Scientist: Which surface of the target does the binder cover? The target is a pirin family protein from Mumia, and the binder is a 75-residue minibinder with three helices.

Target: MVRGAERYETVGDGITTRHSFSYGAHYDADNVAFGPLRAVNEELLDPGAGYEGHRHSDVEIVTWVLEGVLAHEDSTGTRGLVRPGEVQHVSARAGLEHAERNASDREPLRFVQMMVAPSDEELADPDPPPPAYRQWDLQGARGYLLDVLRLRDGVTLHAALLDSGDVVALPEDGLVHLQVTRGSVEVAGTRLEAGDVVRVSGRGPVTVTAITSSEILAWHFAAPVPAPTQERP

Starting binder: MKKIEKITKEELEELFKLMKEIIEEQKKRGLSKEDAEQKLAQSQNAFNKEPFEEYLSEEKFERLRELFRRYIYGR

The two are predicted to dock like this:
Amino acid sequence: MVRGAERYETVGDGITTRHSFSYGAHYDADNVAFGPLRAVNEELLDPGAGYEGHRHSDVEIVTWVLEGVLAHEDSTGTRGLVRPGEVQHVSARAGLEHAERNASDREPLRFVQMMVAPSDEELADPDPPPPAYRQWDLQGARGYLLDVLRLRDGVTLHAALLDSGDVVALPEDGLVHLQVTRGSVEVAGTRLEAGDVVRVSGRGPVTVTAITSSEILAWHFAAPVPAPTQERP
Amino acid sequence: MKKIEKITKEELEELFKLMKEIIEEQKKRGLSKEDAEQKLAQSQNAFNKEPFEEYLSEEKFERLRELFRRYIYGR
């Protein structure tokens, strides 16, 4: 378990970032990845703060806004405003320069940004697709574990918006990275607060019970089906 | 078909030492600790090697690029 208060922290220029994994100057050899998930950063941007243009390549970036409005601008000319209840996905295979900032001069911005490595097959592609931007409203009822985004076979982001006492089951196979983004929940007899992460590997049913009105994000990395490998006679 | 090799624990430690060398050199040149750390954090998943080339020898910089690629993409 990674407690939200014990995350690594980077501070500067009106931005506070809390990292669930080793990131930048924050290095722990035992905390570098979980499946293809390489970064989960909670960002707090003061009014008017932001990241100037910077380049990404060979990465899938998913952004979930908790509070405020995120302004996106990129090298393809795409501009977007992302709010709570919306999902942003940037696929930066061939490369993309983008800037991100707090769209408000009065209110704070808080968001979670998640970075997922492409598959080995995708990385080996000598002609990767151009960068792609998508943004959409989350669909589905409260109290359910919702399918937010399937990046590829076996790589799915889920979310749940829970009232106190609601119960959802996590996927039972492979790997699950669970983060509480609001409120508090109980998982396997342990209370989790906003910012806390549990990483589940393998076996048996695991449920999330909301103690208060809560919000969770859960990455599911399904167990791989063994690829057939055959030598030709 | 080229596969990116999984980074070893020893190589991870080497990568971390190179990151620390960059931070220390930036501080020697007058950047605050916060600015140096933030700059490094922004580069993780698409490491832009040009901003950091001047802080390491050419050989160390090429090693950094290789280690960083294995760190992010290796399986």
């Amino acid at each position: 378990m990674v407690r939200g208060a014990e995350r690594y922290e980077t501070v500067g220029d009106g931005i506070t970032t809390r990292h669930s994994f080793s990131y930048g100057a924050h290095y722990d050899a035992d905390n570098v990845a979980f499946g293809p998930l390489r970064a989960v950063n909670e960002e707090l941007l003061d009014p008017g703060a932001g990241y100037e243009g910077h380049r990404h390549s060979d990465v899938e970036i998913v952004t979930w806004v908790l509070e405020g409005v995120l302004a996106h601008e990129d090298s393809t000319g795409t501009r977007g405003l992302v709010r709570p209840g919306e999902v942003q996905h940037v696929s930066a295979r061939a490369g993309l320069e983008h800037a991100e900032r707090n769209a408000s001069d009065r209110e704070p911005l808080r968001f979670v940004q998640m970075m997922v490595a492409p598959s080995d097959e995708e990385l080996a592609d000598p002609d990767p697709p151009p960068p792609a931007y998508r943004q959409w409203d989350l669909q589905g009822a409260r109290g359910y574990l919702l399918d937010v985004l399937r990046l590829r076979d076996g790589v799915t982001l889920h979310a749940a918006l829970l009232d106190s006492g609601d119960v959802v089951a996590l996927p039972e196979d492979g790997l699950v990275h669970l983060q509480v983004t609001r409120g508090s929940v109980e998982v396997a007899g342990t209370r989790l607060e906003a910012g806390d992460v549990v990483r589940v590997s393998g076996r048996g049913p695991v449920t999330v019970t909301a103690i208060t009105s809560s919000e969770i994000l859960a990455w599911h990395f399904a167990a791989p089906v063994p690829a057939p490998t055959q030598e030709r006679p | 078909m080229k596969k990116i090799e999984k980074i070893t624990k020893e190589e991870l430690e080497e990568l971390f030492k190179l990151m620390k060398e960059i931070i220390e050199e930036q501080k020697k040149r007058g950047l605050s600790k916060e600015d140096a750390e933030q700059k490094l954090a922004q580069s993780q998943n698409a490491f832009n090697k040009e901003p950091f080339e001047e802080y390491l020898s050419e050989e160390k910089f090429e090693r950094l690029r290789e280690l960083f690629r294995r760190y992010i993409y290796g399986r």

Colleague: It covers a tyrosine-bearing loop near the target's N-terminus and the strands beside it, reaching across to a short helix. The structures and outcomes here come from a structural model, so they are plausible predictions that no measurement has confirmed. Each mutant is built on the best design so far, the working design, and compared with it.

Scientist: What does Q44L/I72Q do?

Colleague: It is predicted to impair binding severely. Binder Gln44 in helix 2 grazes target Tyr23, while Ile72 in helix 3 hydrogen-bonds through its backbone to target Arg38. The mutant has no reliable placement, and neither replacement can be blamed alone.

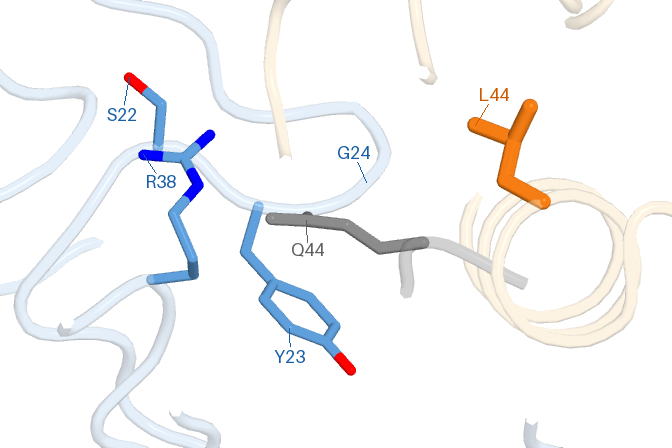
Q44L overlaid on the earlier pose near target Tyr23 and Arg38, with the old side chain gray, the new one orange and target residues blue. These views use one predicted model apiece and draw its polar contacts as dashes; some don't hold up in repeat predictions, and the text doesn't count them.

Scientist: And L12V/Q38I/Y71D/R75F?

Colleague: The predicted effect is strongly negative. In the working design, Leu12 rests on target Tyr27, Gln38 and Tyr71 hydrogen-bond to the target backbone at Gly12 and Ser22, and Arg75 pairs with target Asp120. Disturbing all three helices and the tail may cost too much at once, though the mutant's contacts are uncertain.

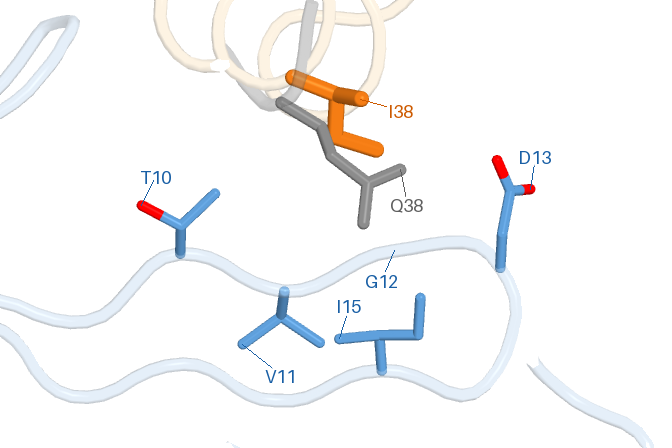
Q38I overlaid on the earlier pose near target Thr10, Gly12 and Ile15.

Scientist: How about I4V/F16L/D35P/Q38I?

Colleague: The modelled interface deteriorates sharply, leaving no dependable pose. Binder Ile4, in the opening loop, has no lasting contact, but Phe16 meets target Tyr27, and Gln38 meets target Thr10 and Gly12. Replacing binder Asp35 removes a like charge near target Asp13, yet any relief is apparently outweighed.

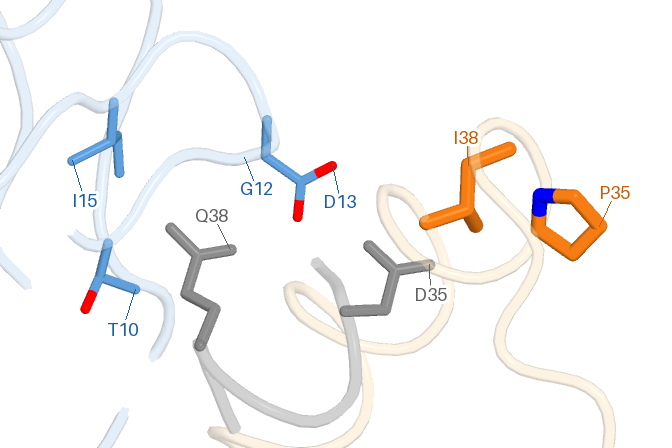
Q38I and D35P overlaid on the earlier pose near target Thr10, Gly12 and Asp13.

Scientist: What happens with F16I/E37D?

Colleague: It is predicted to impair binding. Binder Phe16 in helix 1 lies against target Tyr27, and Glu37 in helix 2 against target Ala25. Shorter side chains may reach that loop less well, but there is no trustworthy pose to check.

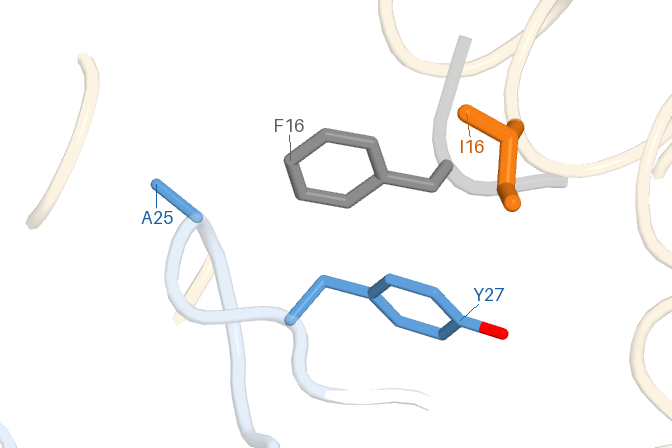
F16I beside target Ala25 and Tyr27.

Scientist: And I23Y/Q44Y?

Colleague: The predicted effect is negative. Binder Ile23 in helix 1 sits against target Ala25, and Gln44 lightly touches target Tyr23. Bulky rings might crowd this loop, although the mutant cannot be placed with confidence. The starting sequence remains the working design.

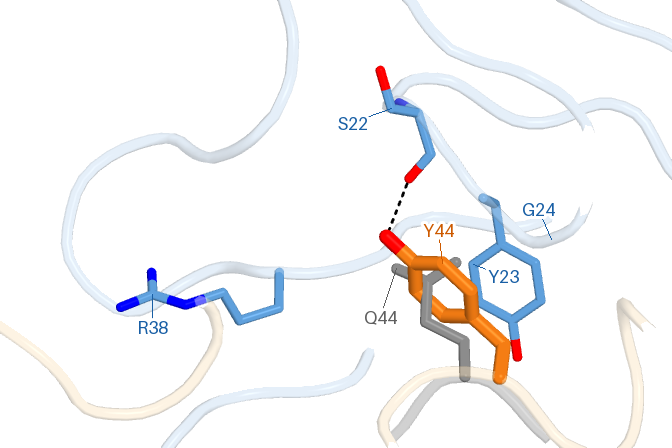
Q44Y near target Ser22, Tyr23, Gly24 and Arg38.

Scientist: What about A41K?

Colleague: It is predicted to improve binding. Binder Ala41 in helix 2 touches target Thr10 and Tyr23. Lysine keeps those contacts and extends to target Thr17 and His19, forming a salt bridge with Glu43 and a hydrogen bond with Tyr51. Its long hydrocarbon stem and charged tip seem suited to a site with an acid beyond alanine's reach. Binder Asn45 also gains a hydrogen bond to target Tyr23. A41K is carried forward.

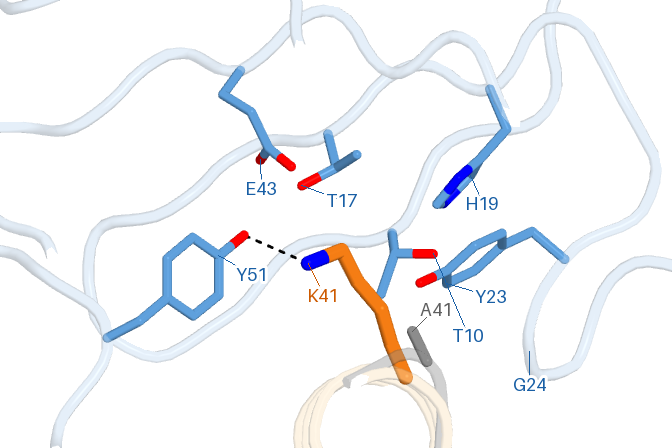
A41K among target Thr10, Thr17, His19, Tyr23, Glu43 and Tyr51.

Scientist: How does I72E/R75K fare?

Colleague: The modelled interface deteriorates greatly. Binder residue 72 keeps its backbone hydrogen bond to target Arg38, and the terminal lysine keeps arginine's salt bridge with target Asp120. The contacts do not explain the loss.

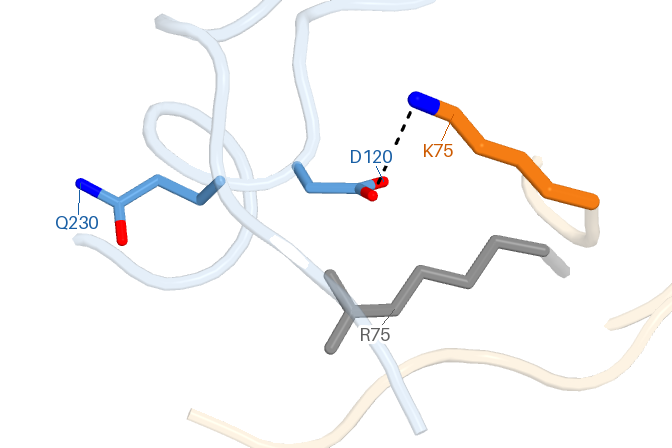
R75K with target Asp120 and Gln230.

Scientist: And E37N?

Colleague: The predicted effect is negative. Binder Glu37 lies against target Ala25, whereas asparagine only brushes Ala25 and Thr10. The shorter side chain probably gives up useful packing, even though binder Lys41 gains a hydrogen bond to target Thr17.

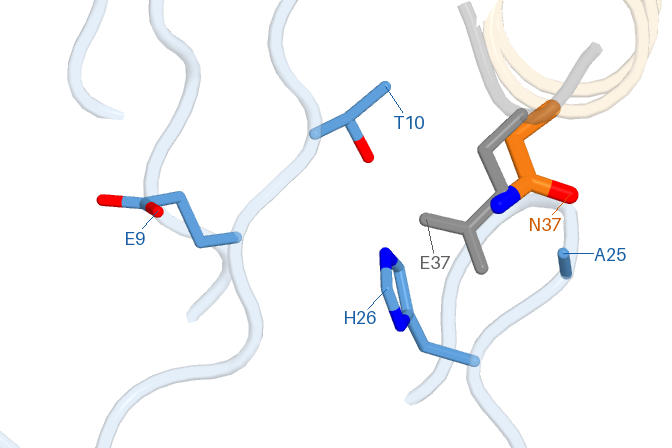
E37N near target Thr10 and Ala25.

Scientist: What does F16H/N45M do?

Colleague: It is predicted to impair binding. Binder His16 still meets target Tyr27. In helix 2, Met45 lies against target Tyr23, His56 and Met115, but loses asparagine's hydrogen bond to Tyr23. Binder Ile23 and Gln38 also lose their packing with target Ala25 and Thr10, respectively. The new nonpolar contact may not repay these losses.

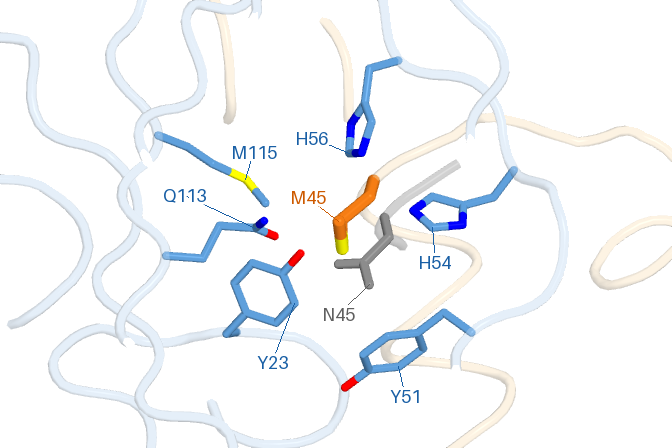
N45M among target Tyr23, His56 and Met115.

Scientist: And F16W/E37Y/A46E/R75Y?

Colleague: The predicted effect is strongly negative. Binder Phe16 and Glu37 normally cover target Tyr27 and Ala25, Ala46 in helix 2 grazes target Arg55, and Arg75 pairs with target Asp120. Tyrosine cannot keep that salt bridge, and the larger rings may be hard to fit, but without a reliable pose the cause stays open.

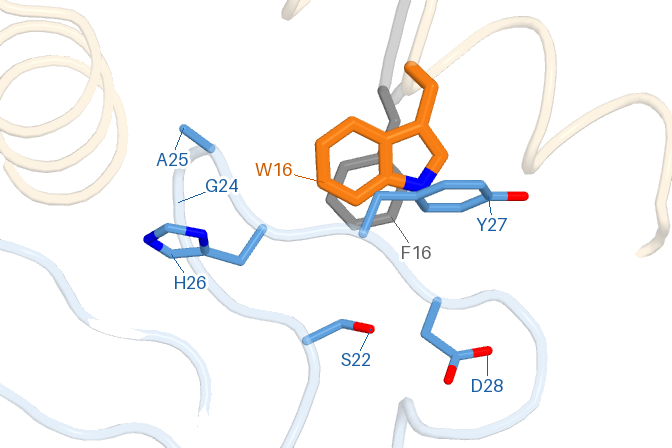
F16W overlaid on the earlier pose near target Ser22, Gly24 and Tyr27.

Scientist: What about E13D/K20N/Q38M/F47W?

Colleague: The modelled interface improves. In helix 1, Asp13 adds hydrogen bonds to target Tyr27, which glutamate only leans on, while position 20 has no lasting contact before or after. Binder Met38 trades glutamine's hydrogen bond to target Gly12 for added packing on Val11 and Ile15. In the loop after helix 2, Phe47 only skims target Ser57, but tryptophan reaches target Arg38, Asp58, Val59 and Met115. Broader packing plausibly helps, though no single replacement can take the credit. All four join the working design.

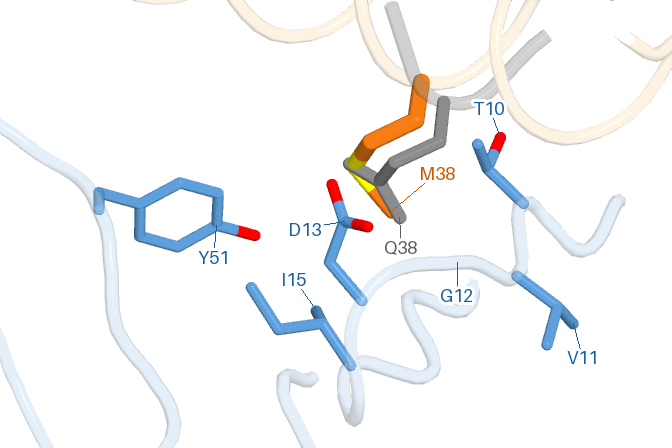
Q38M beside target Thr10, Val11, Gly12 and Ile15.

Scientist: And D13E/M38Q/K41A?

Colleague: It is predicted to impair binding greatly. These reversions remove binder Asp13's hydrogen bonds to target Tyr27, Met38's reach to target Val11 and Ile15, and Lys41's polar links to target Thr17, Glu43 and Tyr51. That fits the earlier gain from lysine alone, and the retained binder Trp47 does not make up the difference.

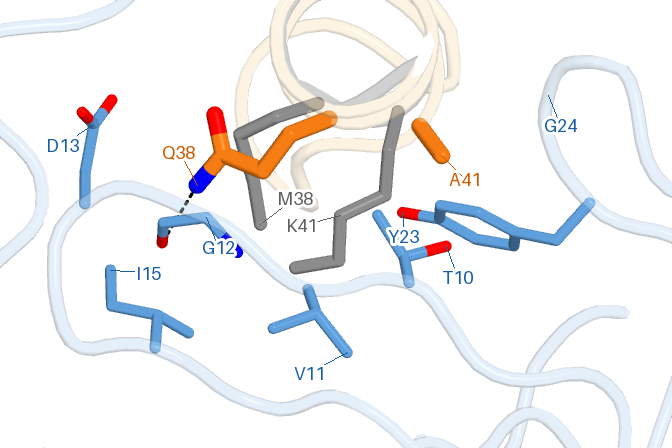
K41A and M38Q near target Thr10, Val11, Gly12, Ile15 and Tyr23.

Scientist: How does L40M/N45D/R75G fare?

Colleague: The modelled interface deteriorates badly, and the mutant's placement is uncertain. Binder Leu40 in helix 2 covers target Gly24 and Ala25, Asn45 hydrogen-bonds to target Tyr23 and His56, and Arg75 now only grazes target Asp120. The helix 2 positions seem to have more to lose, but their effects are not separated here.

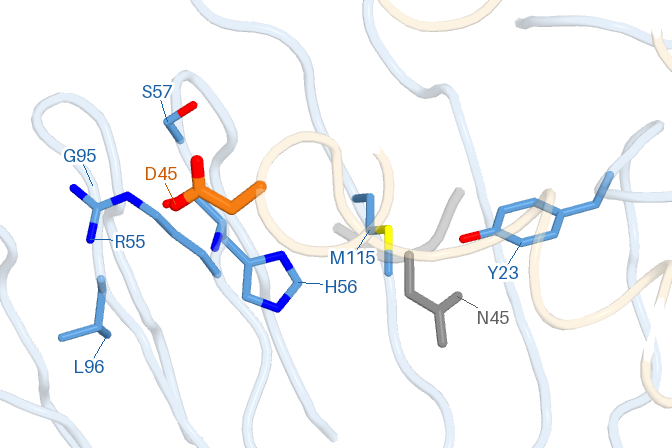
N45D overlaid on the earlier pose near target Tyr23, His56 and Met115.

Scientist: What does Q42K do?

Colleague: The predicted effect is about neutral. Like glutamine, this helix 2 lysine rests on target Tyr51, and it adds a salt bridge with target Asp13. The backbone of binder Gly74 also gains a hydrogen bond to target Arg38. Pairing charges means shedding water, which may cancel the benefit. The working design stays as it is.

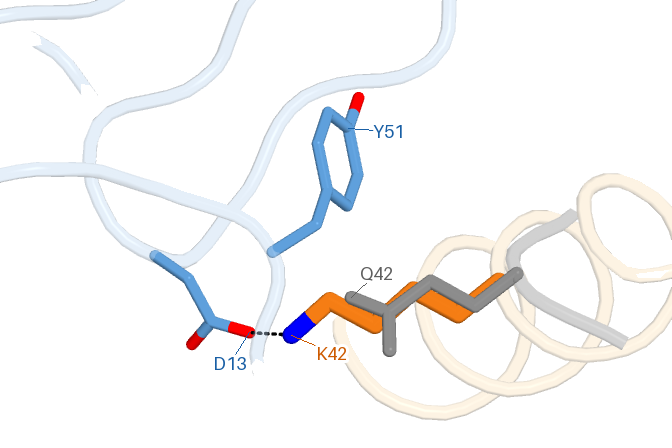
Q42K with target Asp13 and Tyr51.

Scientist: And F16W/E37Q/Q42K?

Colleague: This mutant is predicted to improve binding. Binder Trp16 keeps the contact with target Tyr27, adds Ser22 and hydrogen-bonds to the backbone of Gly24; its ring has an NH donor that phenylalanine lacks. Binder Gln37, as long as glutamate, still reaches target Ala25, and Lys42 pairs with target Asp13, although Tyr71 loses its bond to target Ser22. Since Q42K alone changes little, the gain probably involves the other replacements. F16W also appears in an earlier losing mutant, so its companions matter. All three are kept.

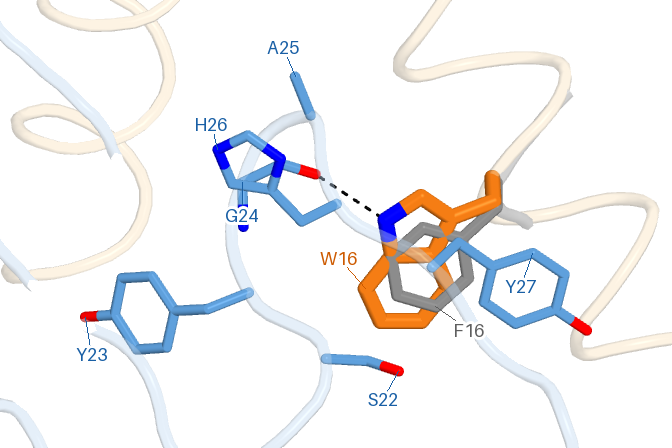
F16W against target Ser22, Gly24 and Tyr27.

Scientist: What about N45D alone?

Colleague: The predicted effect is strongly negative, with no dependable pose. Binder Asn45 hydrogen-bonds to target Tyr23 through its side chain, and to Tyr23 and His56 through its backbone. Aspartate has nearly the same shape, so the likely trouble is losing the amide donor or placing a negative charge here.

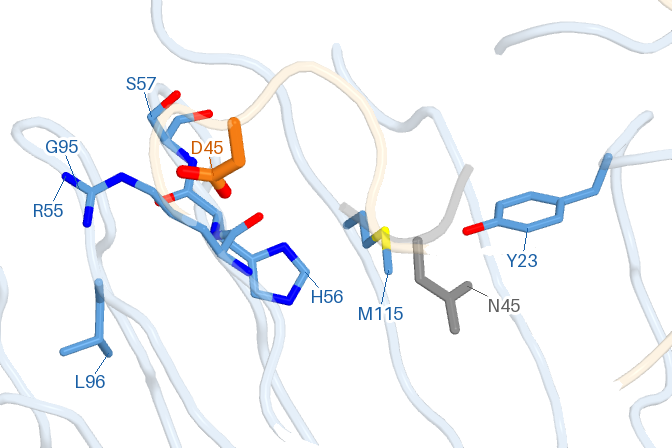
N45D overlaid on the earlier pose beside target Tyr23, Arg55 and His56.

Scientist: And N45I/Y73K?

Colleague: The modelled interface deteriorates. Binder Ile45 merely brushes target Tyr23 and His56, without asparagine's hydrogen bonds. In helix 3, Lys73 gains a salt bridge with target Asp58 but loses tyrosine's contact with Pro118 and its bonds to the backbone of Ser57 and Asp58. The backbones of binder Tyr71 and Ile72 also release target Arg38. The new charge pair apparently cannot offset all that.

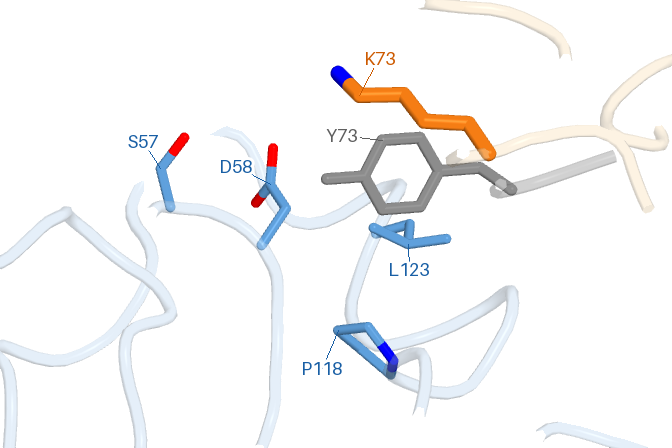
Y73K near target Ser57, Asp58, Pro118 and Leu123.

Scientist: What happens with M19N/R75Q?

Colleague: The predicted effect is positive. Position 19 in helix 1 only grazes target Gly24 either way. At the binder's tail, Arg75 touches target Asp120, whereas glutamine settles against target Ala33 and Arg38, where a neutral side chain may sit more comfortably than a positive one. Binder Trp16 gains packing and a hydrogen bond with target His26, and Tyr71 regains its bond to target Ser22, while Tyr71 and Ile72 give up some contact with target Arg38. Either replacement could be responsible, and both are kept.

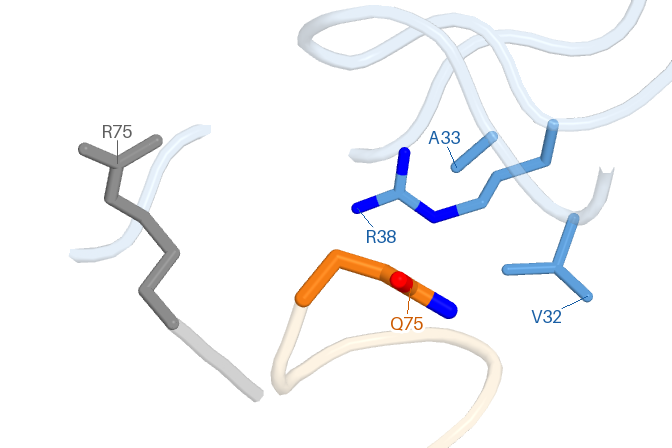
R75Q near target Val32, Ala33 and Arg38, with the old binder overlaid on the new pose.

Scientist: Which design is best overall?

Colleague: That last mutant, which carries E13D/F16W/M19N/K20N/E37Q/Q38M/A41K/Q42K/F47W/R75Q. Together these are predicted to improve binding greatly over the start, and the interface is modelled with confidence.

Final binder: MKKIEKITKEELDELWKLNNEIIEEQKKRGLSKEDAQMKLKKSQNAWNKEPFEEYLSEEKFERLRELFRRYIYGQ

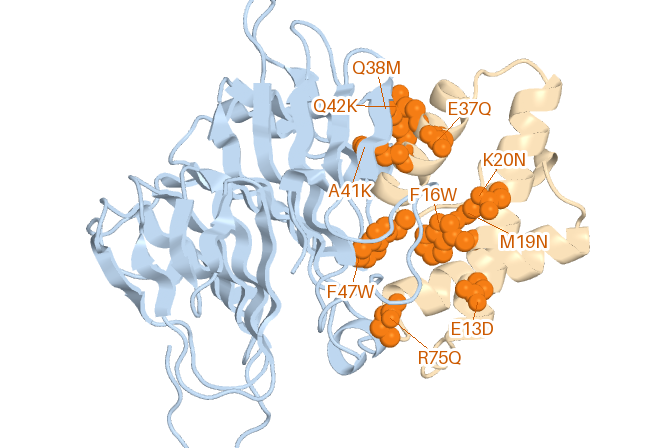
The whole final complex, with the target pale blue, the binder pale orange and side chains that differ from the start as orange spheres.

Scientist: So what does this target want from a binder?

Colleague: In helix 2, the predictions favor lysine at 41 reaching target Glu43 and Tyr51, and asparagine at 45 bonding to target Tyr23. Single replacements support both. Position 37 seems to need the length of glutamate or glutamine to reach target Ala25.

With evidence only from combined replacements, they also favor binder Asp13 and Trp16 for packing and hydrogen bonding along the target's Tyr27 loop, a flexible nonpolar Met38 by target Val11, and a large aromatic Trp47 over target Val59 and Met115. At the binder's far end, they favor keeping Tyr71, Ile72 and Tyr73, with a neutral glutamine at 75.

They disfavor aspartate at 45, shorter side chains at 37, and mutants that trade hydrogen bonds at 45 for nonpolar bulk. An added salt bridge, as at binder position 42, is not enough by itself to improve predicted binding.